# Mutations at the interface of a minibinder with the WVELL protein

The site on the WVELL protein posed a mixed chemical problem. Its largely helical surface set aromatic and aliphatic side chains beside acidic and basic ones, so a binder had to cover nonpolar groups without cutting charged groups off from water or a partner. No binding was measured, and all structures and outcomes described here were computed.

Target sequence: MNEIFERLADQLYYKNGHMTIEEARTWVELLWEDFDSTRAKAGYDYQGKQVTEQIVTRWIENYGPKLHEYVATNPKYQELFEKKRRMH

Starting minibinder, 93 residues: SRIRRLQRKLDRLMAGYLSTPLIGRLVINYYAHRLEEEEEEEHHHHHHHHHHHHEEIEEIREIIRRFRRYFSAIRVEFARAIFEVLEELEEAQ

Structure prediction before any mutation:
């Protein structure tokens, strides 16, 4: 899991000049955890991390340059960023 | 082509899923602000009997609970639709 998050965070970091690498890691973890949880609720728990990785990768490709704008317009993401920060 | 149509559908569904927390947050914030106003009015207008403030406060709380459940269900439906498109893409490839 850590290696996958690092790879995806690097991809997002290089696509978005408005982020630090730590913010990119936080975005990846948020997108992953949210979709992985929702996938299970939708009845697709048998499908593994490979599908979640495909979806998060496509989000980064399609929306990576603009993800920082979602934080600015959505307090829910701002709260989740505070909870997901790596150091206390 | 079918693959291109499915890819565009996938992108629309993924965009809908991503934006659902924004829409839900705006709606919940509106009603949470309404709840705060009603609680303040109850404190200042207790003896005026306006609109049975206790009933209004509970009604607003129920609206918030219903919207939270509603947006969770919407995300689940987006995820189901996403998986259906992924299966169709696998068949087409």
């Amino acid at each position: 899991m850590n290696e996958i998050f690092e790879r995806l965070a690097d991809q997002l970091y290089y696509k978005n000049g408005h982020m630090t690498i730590e913010e990119a890691r936080t975005w990846v973890e948020l997108l992953w955890e949210d979709f992985d949880s929702t996938r299970a609720k939708a009845g697709y728990d048998y499908q593994g991390k490979q599908v979640t990785e495909q979806i998060v990768t496509r989000w980064i490709e399609n929306y990576g340059p603009k993800l920082h704008e979602y934080v600015a317009t959505n307090p829910k993401y701002q709260e989740l960023f505070e909870k997901k920060r790596r150091m206390h | 082509s079918r693959i291109r149509r499915l890819q565009r559908k996938l992108d629309r569904l993924m965009a809908g899923y991503l934006s659902t927390p924004l829409i839900g947050r705006l709606v919940i914030n509106y009603y949470a602000h309404r709840l705060e106003e009603e609680e303040e009015e109850e404190h200042h207008h207790h003896h005026h009997h306006h609109h049975h403030h206790h009933e209004e406060i509970e009604e607003i709380r129920e609206i918030i609970r219903r919207f939270r459940r509603y947006f969770s269900a919407i995300r689940v439906e987006f995820a189901r639709a996403i998986f259906e498109v992924l299966e169709e893409l696998e068949e087409a490839q």

The binder met the target with two helices. The first presented residues including D11, M14, Y17 and L18, and the second R75, V76, R80, I82 and F83. Each round mutated the current lead, initially the starting design, and was judged against it.

## Round 1: A15G, R75S and R80H

Binder A15 lay against target Y63, while on the second helix R75 formed a salt bridge with target D34 and R80 met target A42. The predicted outcome of A15G, R75S and R80H was a loss of binding. The variant could not be placed reliably. A lost charge pair or a helix loosened by glycine might have been responsible, but neither was tested alone.

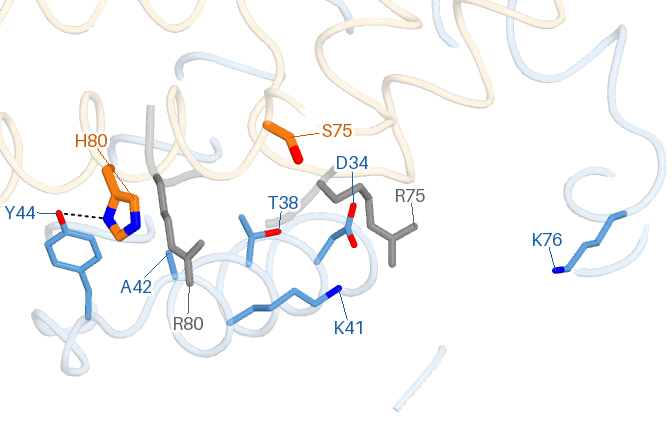
R80H and R75S near target D34, K41 and A42, with old side chains gray, new ones orange and target residues blue. Here and below, any dashes link polar atoms that lie close in one sampled model; the text counts only contacts that most of the models share.

## Round 2: M14S and R75K

Binder M14 rested on target I55, R58 and W59, and R75 paired with target D34. The M14S/R75K variant was predicted to bind about as strongly and was not retained. Serine touched and hydrogen-bonded to W59, and lysine kept the salt bridge. New contacts elsewhere, including binder L10 and I82 with target I55, may have offset the smaller side chain.

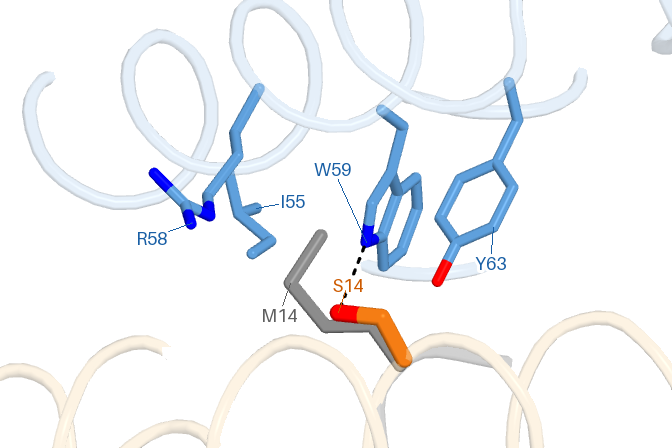
M14S beside target I55, R58, W59 and Y63.

## Round 3: Q7R

Binder Q7, early in the first helix, only grazed target R58. With Q7R, affinity was expected to stay put, and glutamine remained. Arginine made the same marginal contact, probably too peripheral for its charge to matter.

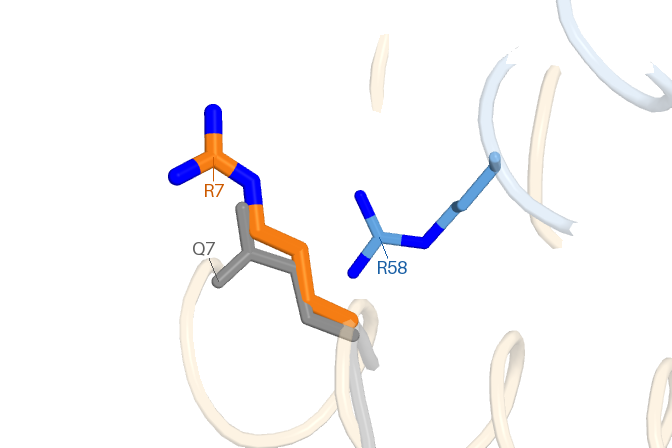
Q7R near target R58.

## Round 4: D11Q

Binder D11 formed a salt bridge with target R58, a hydrogen bond with N62 and a backbone hydrogen bond with Y63. The computed verdict on D11Q was reduced binding. No dependable bound arrangement emerged. Glutamine can hydrogen-bond but is neutral and longer, suggesting that aspartate's charge, its reach or both mattered.

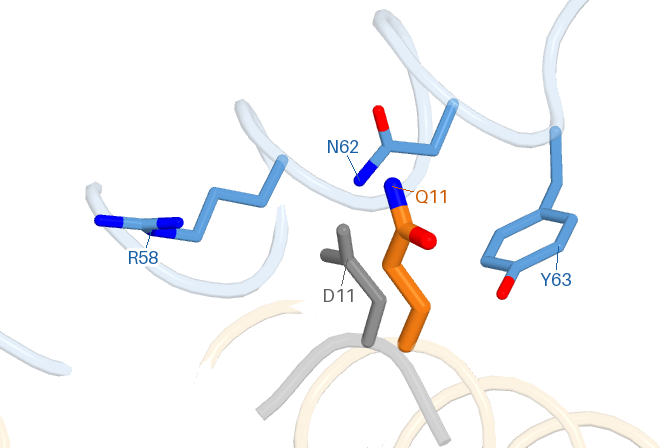
D11Q beside target R58, N62 and Y63.

## Round 5: Y17N and F83S

Binder Y17 hydrogen-bonded to target D34 and T38 and lay against F35 and W59. Binder F83 sat among target F35, R39, Y44, Q47 and V51. Predicted binding after Y17N and F83S was far worse than that of the current lead. The complex could not be modelled with confidence. Small polar residues probably could not replace the surface buried by the rings, although each mutation's share was unresolved.

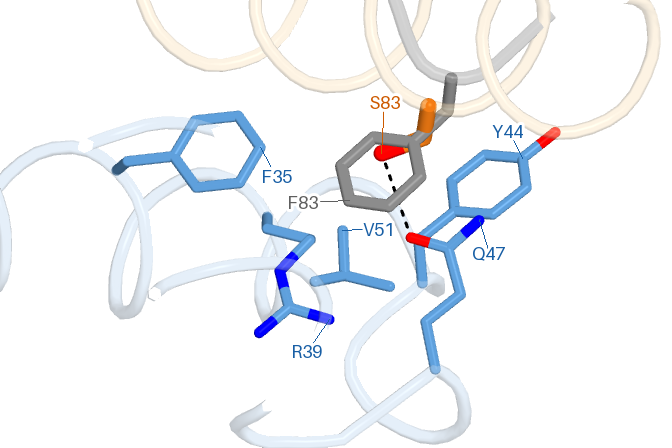
F83S among target F35, R39, Y44, Q47 and V51.

## Round 6: M14R and F83Y

Binder M14 covered target I55, R58 and W59, and F83 occupied the patch around target F35 and Y44. The modelled grip of the M14R/F83Y variant loosened greatly. Its placement was uncertain. Arginine may have brought like charge close to R58, or the tyrosine hydroxyl may have lacked room or a partner.

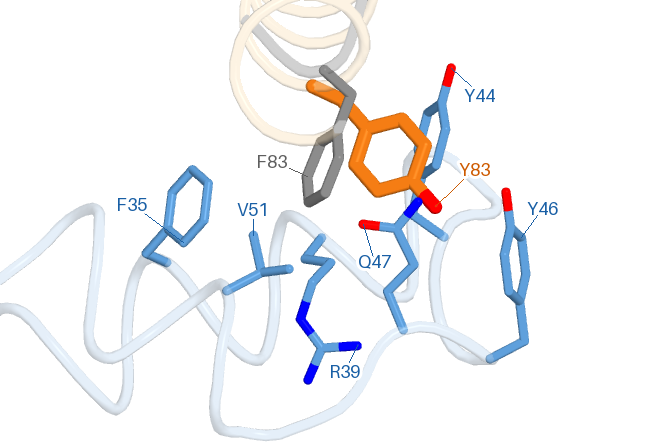
F83Y laid onto the earlier design's pose, near target F35, R39, Y44 and V51.

## Round 7: L22M and R75K

Binder L22, on the first helix, touched target T73, and R75 paired with target D34. L22M and R75K produced a predicted gain in binding, and the variant became the current lead. Methionine reached target Y70, while lysine preserved the salt bridge. A flexible thioether suits an aromatic face and may explain the gain, although neither mutation was tested alone.

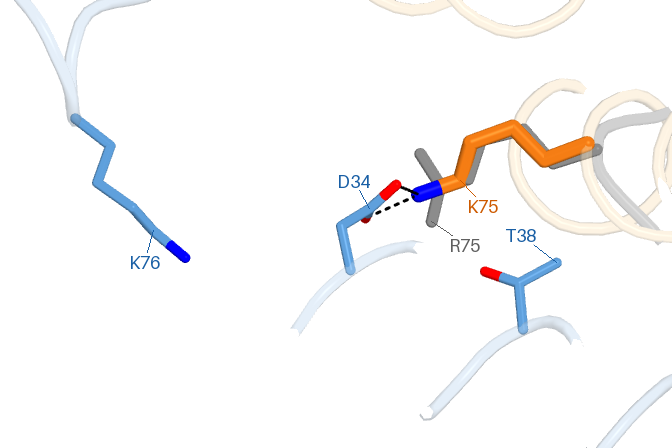
R75K near target D34, T38 and K76.

## Round 8: A79N and E87P

On the second helix, binder A79 brushed target F35, T38 and A42, and E87 skirted target Y44, Y46 and Q47. The A79N/E87P variant was predicted to bind less strongly. Asparagine hydrogen-bonded to the F35 backbone and pressed against F35, T38 and R39, whereas proline made no lasting contact. Helix distortion by proline, or the cost of burying an amide, may have outweighed the added contacts.

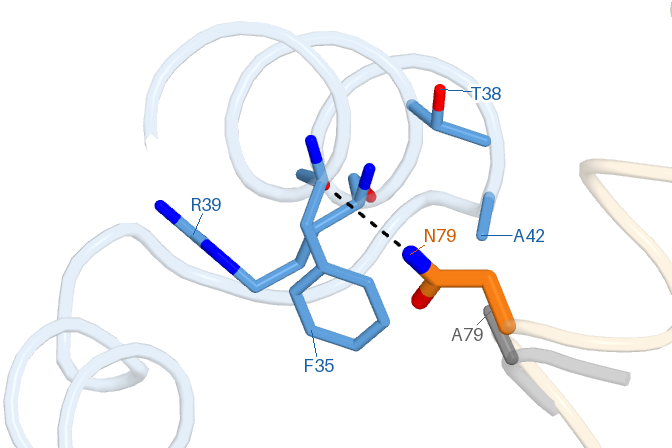
A79N beside target F35, T38, R39 and A42.

## Round 9: A32E

Binder A32, on the first helix, had no persistent target contact. After A32E, computed affinity stayed about level, and alanine was kept. Glutamate also stayed clear of the target, presumably leaving its charge in water.

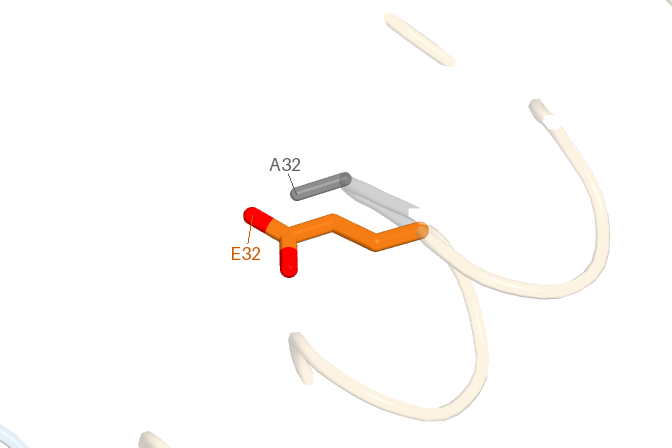
A32E, with no target residue close enough to be drawn.

## Round 10: Q7E and I82V

Binder Q7 lay at the fringe of target R58, and I82 leaned on target F35. The predicted verdict on Q7E and I82V was reduced binding. Glutamate formed no salt bridge with R58, and valine left F35 and merely grazed target I55. The shorter hydrophobic side chain was a plausible cause, though glutamate could also have contributed.

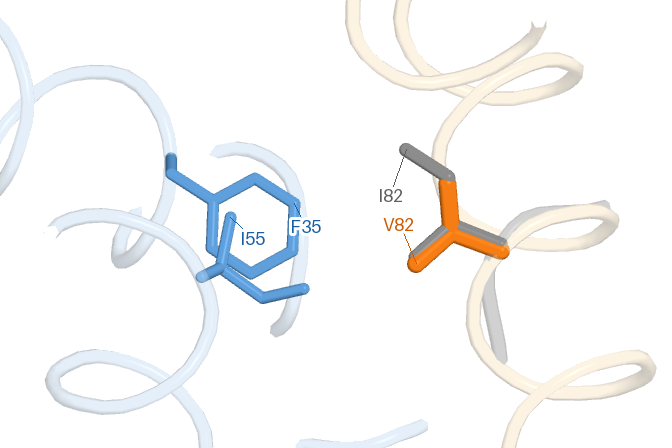
I82V near target F35 and I55.

## Round 11: L18F, L26N and L35V

Binder L18 nestled against target W59, Y63, L67 and Y70, while L26 and L35, on the same binder helix, lay outside the interface. Modelled binding after L18F, L26N and L35V was better than that of the current lead, and all three were carried forward.

The binder shifted, and phenylalanine met target L31, I55, W59 and Y77, with a backbone hydrogen bond to Y77. Binder M22 moved from target Y70 to N74, and target W59 lost its contact with binder Y17 and its hydrogen bond with binder M14. The larger ring probably suited this hydrophobic patch, but indirect effects of the other mutations were not excluded.

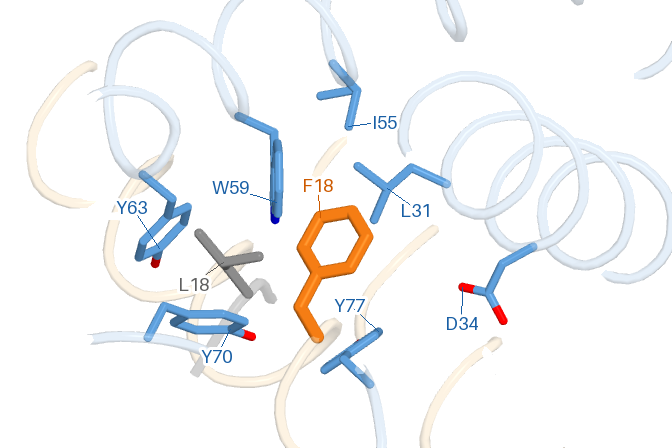
L18F among target L31, I55, W59, Y63, Y70 and Y77.

## Round 12: D11E, K75P and L86F

Binder D11 engaged target R58 and N62, K75 paired with target D34, and L86 touched target I55. The predicted grip of the D11E/K75P/L86F variant loosened sharply. No trustworthy complex was obtained. Proline removed a charge and probably disturbed the second helix, while the longer acid and bulkier ring may also have fitted poorly.

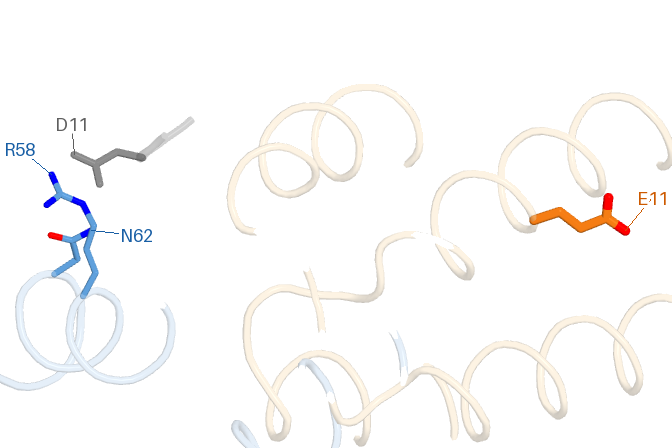
D11E laid onto the earlier design's pose, beside target R58 and N62.

## Round 13: P21L

Binder P21, within the first helix, rested against target K76. The outcome of P21L was a large predicted gain in binding, and the variant became the current lead.

Leucine lay against target D34. Binder M14 recovered its backbone hydrogen bond with target W59, and binder Y17 its contact with that ring. Binder F18 gained target Y63 while giving up I55 and the Y77 hydrogen bond. Unlike proline, leucine has a backbone NH and favors helices, so it may have seated the whole segment better.

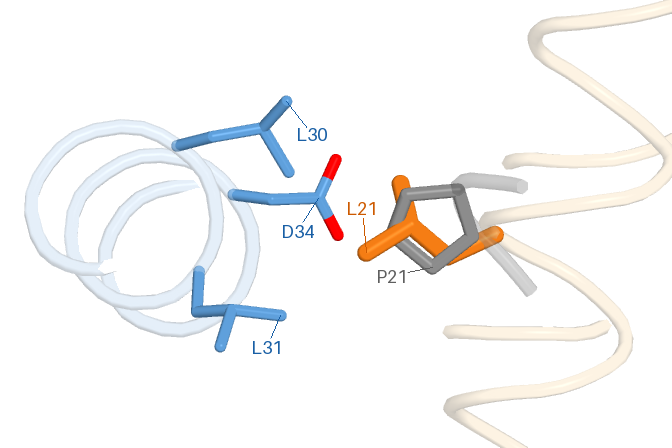
P21L near target L30, L31 and D34, with the old binder laid onto the new pose.

## Round 14: N29G

Binder N29, farther along the first helix, did not consistently reach the target. The N29G variant was expected to bind about as strongly and was set aside. Glycine made no stable contact either, and any added flexibility apparently cost little.

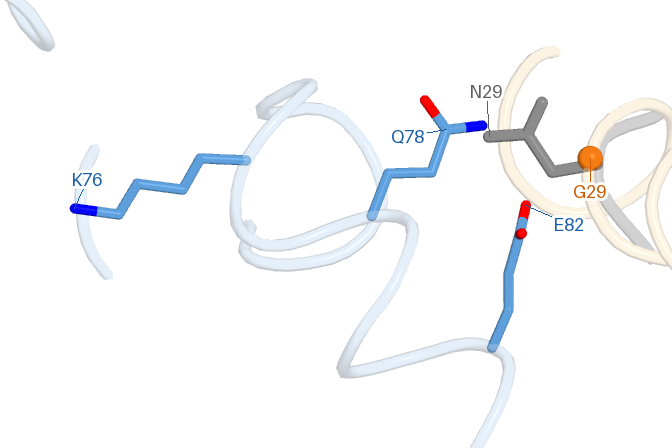
N29G with target K76, Q78 and E82.

## Round 15: R25P, N29Y and L86E

Binder R25 touched target L30, N29 had no regular partner, and L86 brushed target V51 and I55. With R25P, N29Y and L86E, affinity was predicted to decrease. Proline met target K76 and Y77, tyrosine met P75, and glutamate grazed Q54 and I55. These contacts did not explain the loss, which may have reflected proline within a helix or charge beside a nonpolar patch.

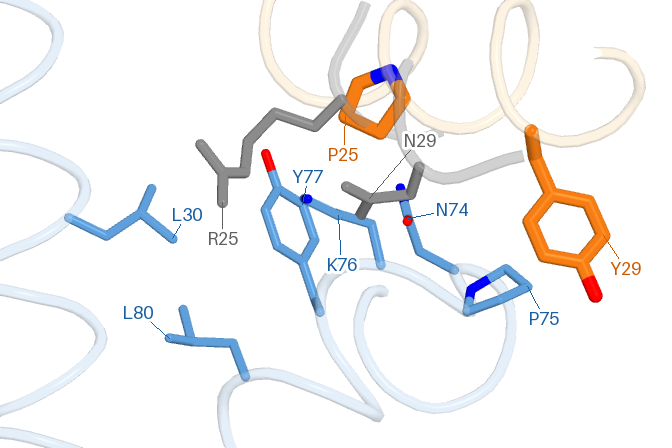
R25P and N29Y near target L30, P75, K76 and Y77.

## Round 16: F83L and E87Q

Binder F83 contacted target F35, R39, Y44 and V51, and E87 just reached target Y44. The computed verdict on F83L and E87Q was essentially unchanged binding, and neither was adopted. Leucine kept F35, R39 and Y44 but lost V51, glutamine had no lasting contact, and binder I82 gained target I55. Hydrophobic bulk thus seemed more important than aromaticity at position 83.

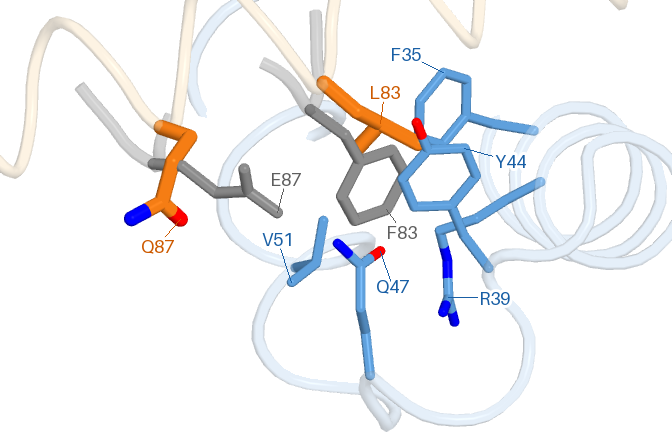
F83L and E87Q beside target F35, R39, Y44, Q47 and V51.

## The final design and the target's preferences

The best design came from round 13 and carried L18F, P21L, L22M, L26N, L35V and R75K. Its interface was modelled confidently, and it was predicted to bind far better than the starting design.

Final sequence: SRIRRLQRKLDRLMAGYFSTLMIGRNVINYYAHRVEEEEEEEHHHHHHHHHHHHEEIEEIREIIRRFRRYFSAIKVEFARAIFEVLEELEEAQ

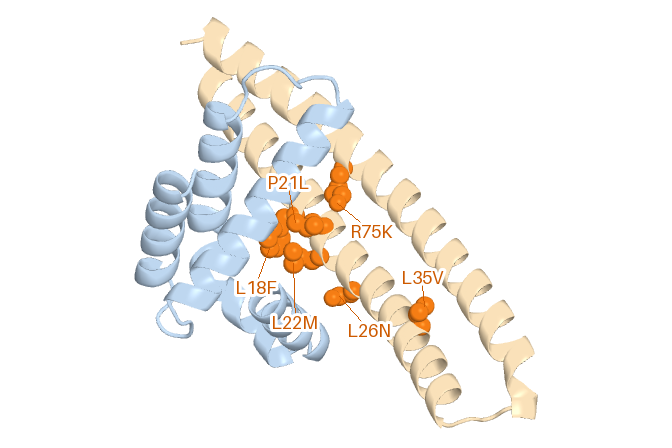
The final complex, with the target pale blue, the binder pale orange and side chains that differ from the start as orange spheres.

The predictions favored a hydrophobic center on the binder's first helix. F18 lay against target L31, W59, Y63, L67 and Y70, M22 against target W27 and Y70, and M14 over target I55 and W59. Binder Y17 combined ring contacts with hydrogen bonds to target D34 and T38. Leucine in place of proline at position 21 was the only gain traced to a single mutation. On the second helix, the predictions favored phenylalanine or leucine at 83, facing target F35 and Y44, and probably isoleucine over valine at 82.

Around this center, they favored complementary charges: aspartate at binder position 11 for target R58, and lysine or arginine at 75 for target D34. They disfavored glutamine at 11 and, on evidence from combined mutations only, new helical prolines, small polar residues at 17 and 83, and arginine at 14 together with tyrosine at 83.